Side-chain swaps in a minibinder against phosphopantetheine adenylyltransferase

The target, phosphopantetheine adenylyltransferase from Actinomycetes: MRKAVCPGSFDPVTMGHLDIIGRAAQQYDEVTVLVTANPNKPSGMFTVDERLALIKESTAHFVNVKVDNWAGLLVDYTTANGIDAIVKGLRTALDYEYELPMAQMNRKLAGVDTLFLMTDPQYGYISSTLCKEVTKYGGDVSDMLPPAVAAAIVEKVKS

The starting binder, a three-helix protein of 63 residues: MDPSDILSEEELERFRELLMYMLNGYGLDDDEMKSFRALVDKLEPYEGLYEAMVKEALKYYYG

Predicted starting complex, target first:
């Protein structure tokens, strides 16, 4: 059984994230979408529980995707859960250059490899931060987000 | 080459913080990524220095 993890804050999950998650799900027997909340930053727009629920709803059509959360060193999670690979999206060759030493270190520490997937150009401009900013000013980001997330982000900015 | 010969004290502290975010799997937001790229660009001309900083951050936070 080959297992992968897609880590990130996912505040919120976007169509760019779903593209990478879905492609990982075609390559591995199980994919965990791993919410990692940074304790050094104030709470984001969505709580960890809200992020978990939105990801679960948005990935329900994949039979082999599960959702979890973690605090601490990423390779401790991968070791405890028998994860064979960390999956990351790359937008540019420059992104690869600064990700490579991290990937090499994680392999040295825990034997886990990092799989890099080139981001589909149609999603290259999407970020959670951009989606939040545009929505705060009344812009429509519904094509950048999973349907459940698009509804949720509108509700968040109303409150 | 010592990282302190290239980065200010403030830049070193920020770079270590961003490296810790990456080691924990937090990822970087757009502003953090822009800052990180600017710092890596200063280190890039010096072979092996970025990799040494990753090792130092690991020892500092998890050693």
């Amino acid at each position: 059984m080959r297992k992968a993890v897609c880590p990130g804050s996912f505040d919120p999950v976007t169509m760019g994230h779903l593209d990478i998650i879905g492609r990982a799900a075609q390559q591995y027997d199980e994919v965990t979408v791993l919410v990692t909340a940074n304790p050094n930053k104030p709470s984001g727009m969505f709580t960890v529980d809200e992020r978990l629920a939105l990801i679960k709803e948005s990935t329900a059509h994949f039979v082999n995707v599960k959702v979890d959360n973690w605090a601490g060193l990423l390779v401790d999670y991968t070791t405890a859960n028998g994860i064979d690979a960390i999956v990351k999206g790359l937008r540019t060759a420059l992104d690869y250059e600064y990700e490579l030493p991290m990937a090499q270190m994680n392999r040295k520490l825990a034997g886990v490899d990092t799989l890099f997937l080139m981001t589909d150009p149609q999603y290259g401009y999407i970020s959670s931060t951009l989606c939040k900013e545009v929505t705060k000013y009344g812009g429509d980001v519904s094509d950048m987000l999973p349907p459940a997330v698009a509804a949720a982000i509108v509700e968040k900015v109303k409150s | 080459m010592d990282p302190s010969d290239i980065l200010s004290e403030e830049e070193l502290e920020r770079f270590r913080e961003l490296l810790m975010y990456m080691l924990n799997g937090y990822g970087l937001d757009d502003d953090e990524m822009k800052s990180f790229r600017a710092l890596v660009d200063k280190l890039e001309p010096y072979e092996g220095l970025y990799e040494a900083m990753v090792k130092e951050a690991l020892k500092y936070y998890y050693g």

The target site includes a largely hydrophobic helical surface (L94, Y98, P101, M102, M105, L109), a patch around L73, and a more polar region of strands and loops (G8, S9, T36 to K41). Structures and outcomes here all come from computation, with no affinity measured. Each mutant is made from, and compared with, the best design so far, called the parent sequence.

Binder L58, in helix 3, rests against target M105 and L109. What does L58Y do?

Result: Predicted binding is improved, and L58Y joins the parent sequence. The tyrosine keeps both contacts, reaches target M102, and hydrogen-bonds to the M102 backbone and to N106. It probably suits this spot by combining a hydrophobic ring with a polar tip.

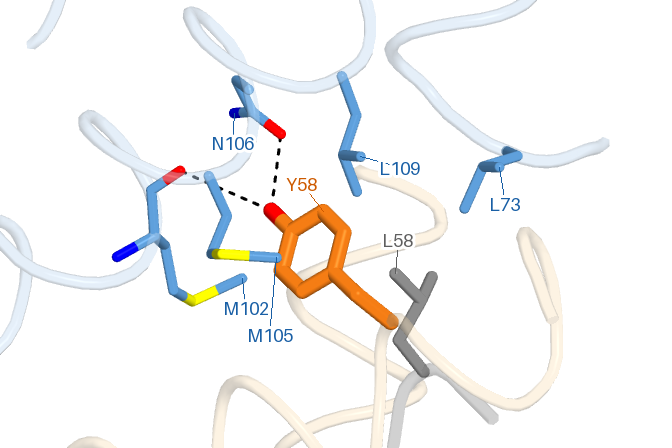
L58Y beside target M102, M105, N106 and L109, with the old side chain gray, the new one orange and target residues blue. The close-ups each come from a single predicted structure, whose polar contacts are dashed; only those that persist from model to model count as bonds in the text.

In binder helix 2, V40 touches target Y98. How does V40Y fare?

Result: This mutant outperforms the parent sequence in silico and replaces it. Binder Y40 contacts target L94 as well as Y98, suggesting that the larger side chain covers more hydrophobic surface.

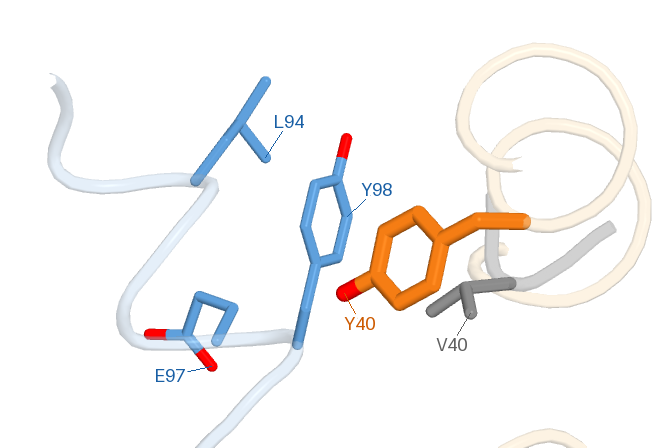
V40Y with target L94, E97 and Y98.

Binder Y61, in helix 3, lies against target L73. What follows from Y61I?

Result: Predicted binding is essentially unchanged, and the swap is not kept. Isoleucine also touches target L73, so this contact seems not to need a ring.

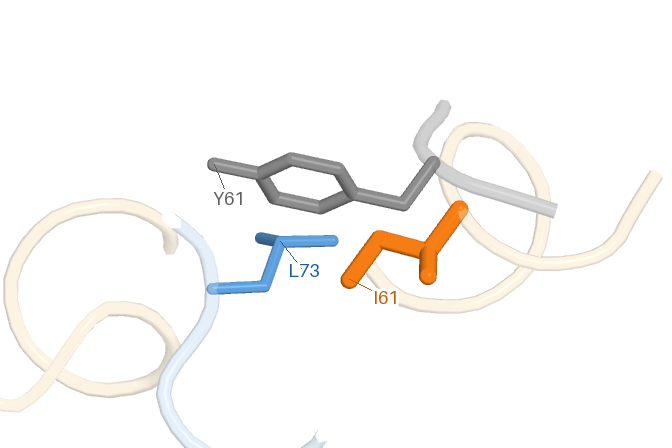
Y61I next to target L73.

Binder D30, in helix 2, hydrogen-bonds to target S127 and contacts T129. How does D30E compare?

Result: The two are about level by the score, so D30 stays. Glutamate only grazes target S127, which suggests that the aspartate's contacts contribute little.

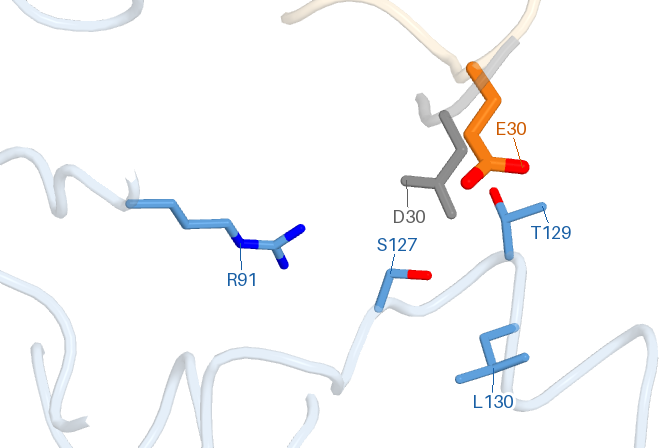
D30E near target S127 and T129.

Binder R37, in helix 2, forms a salt bridge with target D95 and leans on Y98. What is the effect of R37M?

Result: The swap is computed to be neutral and is left out. Methionine gives up the salt bridge and sits against target L94 and Y98, perhaps trading charge pairing for hydrophobic contact of similar value.

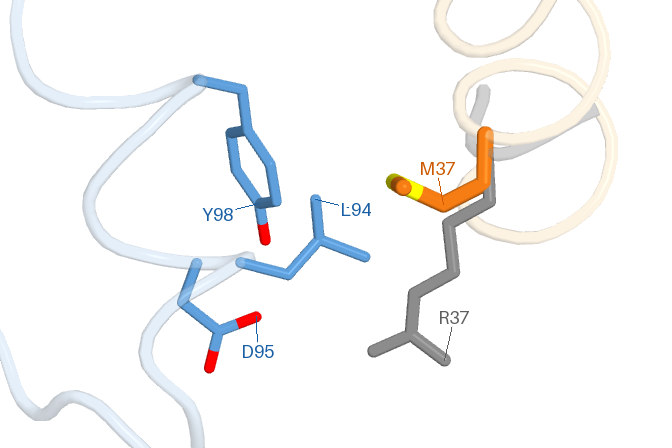
R37M with target L94, D95 and Y98.

In binder helix 3, Y50 contacts target Y98 and P101 and hydrogen-bonds to the Y98 backbone, while binder Y61 touches target L73. What happens with Y50F+Y61F?

Result: Predicted binding is greatly reduced, and neither swap is kept. Binder F61 still touches target L73, but F50 retains only target P101, and binder Y58 loses its hold on target M102. The missing hydroxyl at position 50 is a plausible cause, though this pair alone cannot separate the swaps.

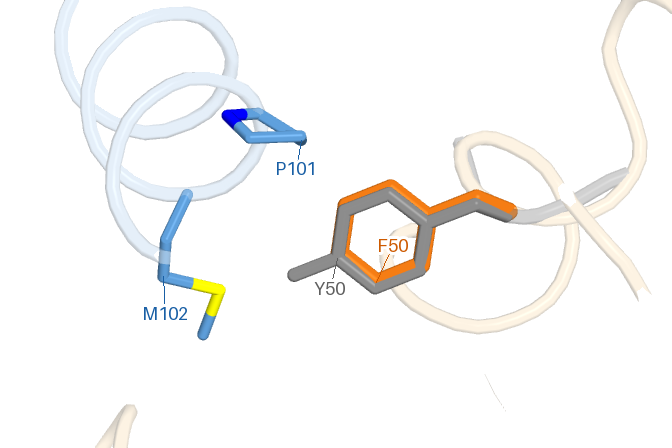
Y50F near target P101 and M102, with the old binder laid onto the new pose.

Binder Y26, in the loop after helix 1, lies along target T36, A37, N38 and P39, and its backbone hydrogen-bonds to that of S9. How does Y26L perform?

Result: It is superior by the score and is carried forward. Leucine keeps target T36 and A37, while its backbone adds hydrogen bonds to S9 and T36. Binder N24 also gains bonds to target N38 and the G72 backbone. The smaller side chain may let the loop settle more closely.

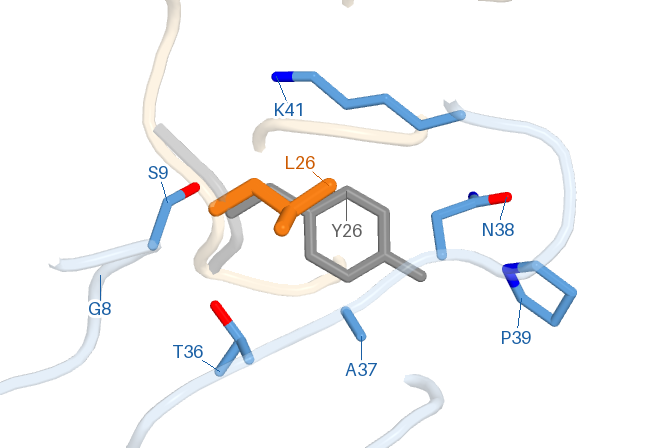
Y26L among target S9, T36, A37, N38 and P39.

Binder Y61 still contacts target L73. What does Y61F do alone?

Result: Predicted binding is about the same, and Y61 stays. Phenylalanine preserves the contact, so this hydroxyl appears dispensable. That points to Y50F as the damaging half of the earlier pair, although the parent sequence has since changed.

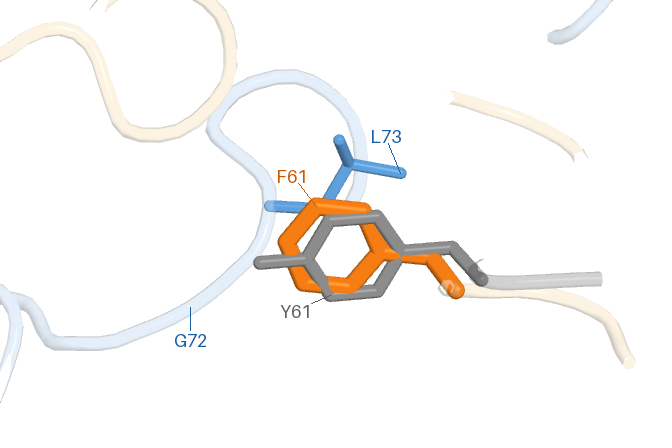
Y61F beside target G72 and L73.

Binder L26 touches target T36 and A37, with its backbone bonded to S9 and T36. Where does L26P rank?

Result: It is far inferior by the score, and leucine remains. Proline still contacts target S9 and T36 and reaches K41, but hydrogen bonds from binder N24 to target G72 and from binder G25 to target G8 disappear. Its rigid ring may distort the neighboring loop.

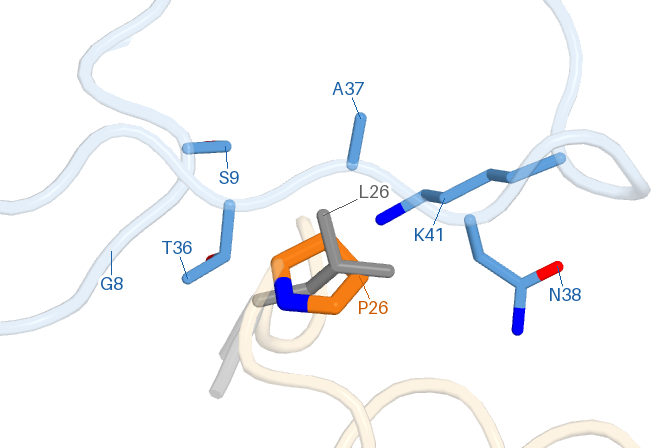
L26P with target G8, S9, T36 and K41.

Binder V54, in helix 3, sits against target P101 and M102. What comes of V54K?

Result: The swap is computed to be strongly unfavorable and is dropped. The mutant cannot be placed reliably on the target, so its contacts are unknown. A long, charged side chain is probably hard to bury on this hydrophobic patch.

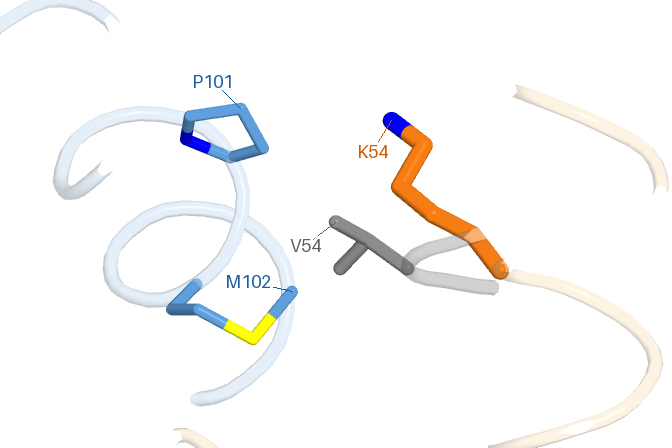
V54K with target P101 and M102.

In binder helix 3, E51 touches target P101, while Y58 contacts target M105 and L109 and hydrogen-bonds to N106 and the M102 backbone. How does E51L+Y58F turn out?

Result: The pair underperforms in silico, leaving the parent sequence in place. Binder L51 hardly reaches target P101, and F58 keeps its packing but lacks the hydrogen bonds. Losing the hydroxyl is a likely cost, but E51L may share the blame.

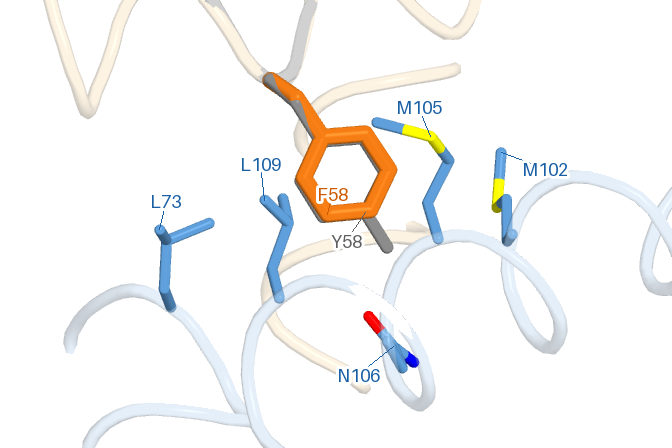
Y58F beside target M102, M105, N106 and L109.

The backbone of binder G25, in the loop, hydrogen-bonds to target G8 and T36. What is the outcome of G25L?

Result: Predicted binding is sharply reduced, so glycine stays. No trustworthy bound arrangement emerges. The loop may have no room for a side chain here, or may need a backbone shape that glycine adopts easily.

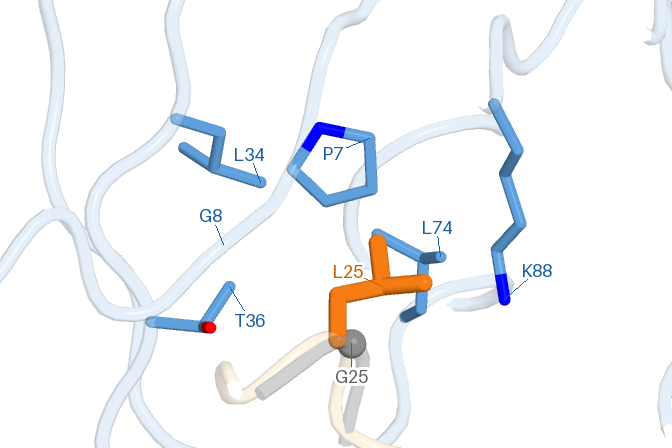
G25L laid onto the earlier design's pose, near target G8, T36, L74 and K88.

Binder Y21, in helix 1, rests on target N38 and K41. How does Y21Q measure up?

Result: It is inferior by the score and is set aside. Glutamine only brushes those residues, and binder N24 loses its bonds to target N38 and G72. A broad ring seems to provide packing that a flexible amide cannot.

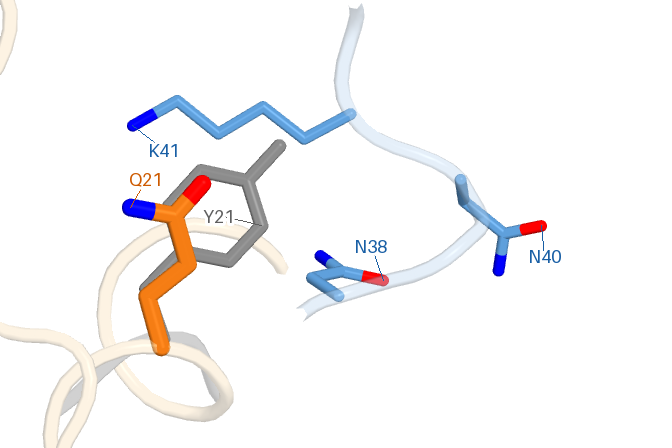
Y21Q with target N38, N40 and K41.

Binder Y50 meets target Y98 and P101 and bonds to the Y98 backbone. What does Y50L bring?

Result: The swap is computed to be unfavorable, and Y50 is retained. Leucine makes no lasting contact with the target. Like phenylalanine, it cannot supply the hydrogen bond, suggesting that tyrosine's reach and hydroxyl matter. The contacts do not explain why this drop is milder than that of Y50F+Y61F.

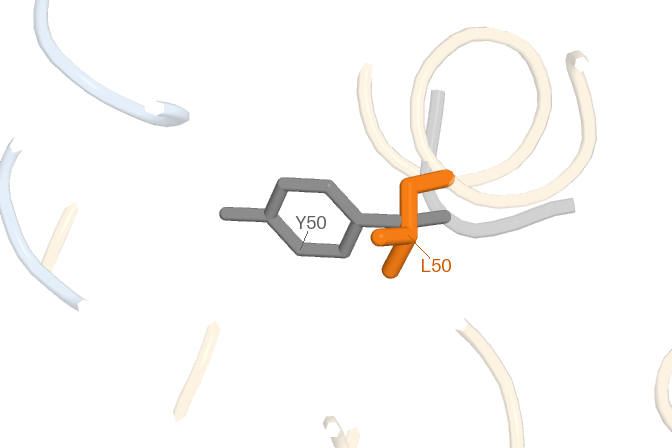
Y50L with the old binder laid onto the new pose and no target residue close enough to draw.

In binder helix 1, Y21 touches target N38 and K41, while L23 contacts target L73 and M102 and shares a backbone hydrogen bond with L74. What happens with Y21F+L23A?

Result: Predicted binding is improved, and both swaps enter the parent sequence. Binder F21 keeps the ring's contacts, while A23 retains only target M102. Binder L19 now touches target M102, and binder M22 gains contact with target Y98 and a backbone hydrogen bond to K88. The helix may seat differently, but neither swap can be credited alone.

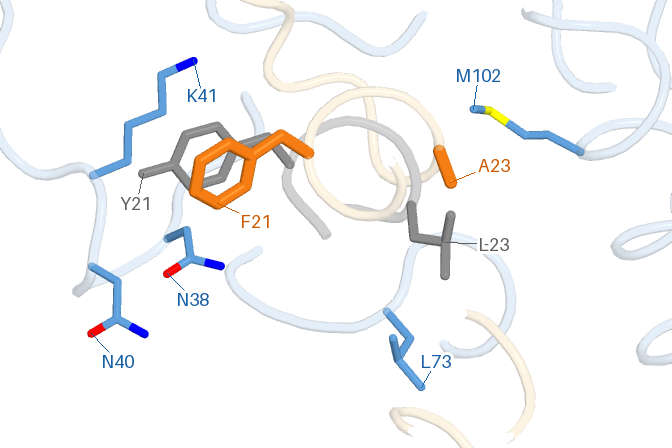
Y21F+L23A with target N38, K41, L73 and M102.

Binder Y58 lies against target M102, M105, N106 and L109, hydrogen-bonding to N106 and the M102 backbone. How does Y58L fare in this setting?

Result: It underperforms in silico, so tyrosine stays. Leucine touches only target M102 and M105 and makes neither bond, supporting the idea that tyrosine's size and polar tip suit this position.

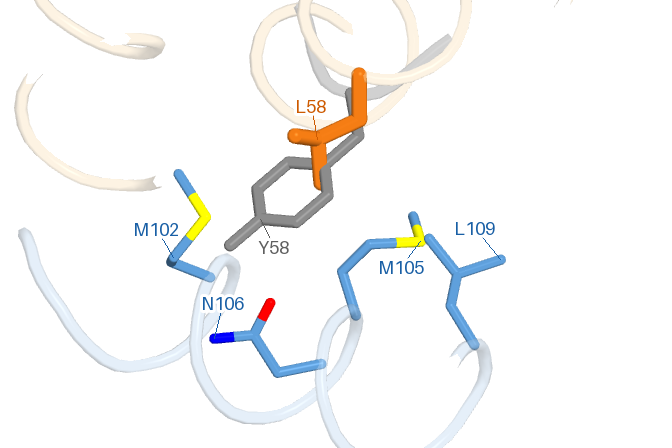
Y58L beside target M102, M105, N106 and L109.

The best design overall carries Y21F+L23A+Y26L+V40Y+L58Y. It is far superior to the start by the score, and its interface is predicted with confidence.

Its sequence: MDPSDILSEEELERFRELLMFMANGLGLDDDEMKSFRALYDKLEPYEGLYEAMVKEAYKYYYG

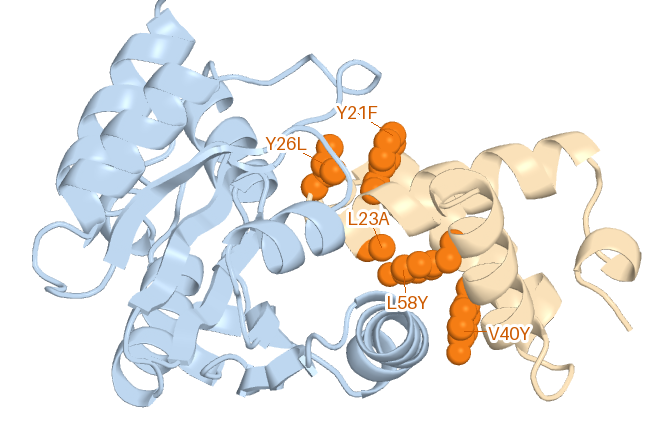
The whole final complex, with the target pale blue, the binder pale orange and side chains that differ from the start as orange spheres.

Against this target's helical surface, the predictions favor tyrosines at binder positions 50 and 58, where they both pack and hydrogen-bond, with a compact hydrophobic residue such as valine between them at 54. Tyrosine is also preferred to valine at binder position 40, beside target Y98. Facing the target's strands and loops, they favor an aromatic ring at binder position 21, glycine at 25 and leucine at 26, with the loop's backbone supplying hydrogen bonds. Alanine at 23 is supported only together with phenylalanine at 21.

Binder positions 30, 37 and 61 tolerate the alternatives tried. The predictions argue against lysine at 54, bulk at 25, proline at 26, losing the ring at 21, and replacing the tyrosine at 50 or 58 with a side chain that cannot hydrogen-bond.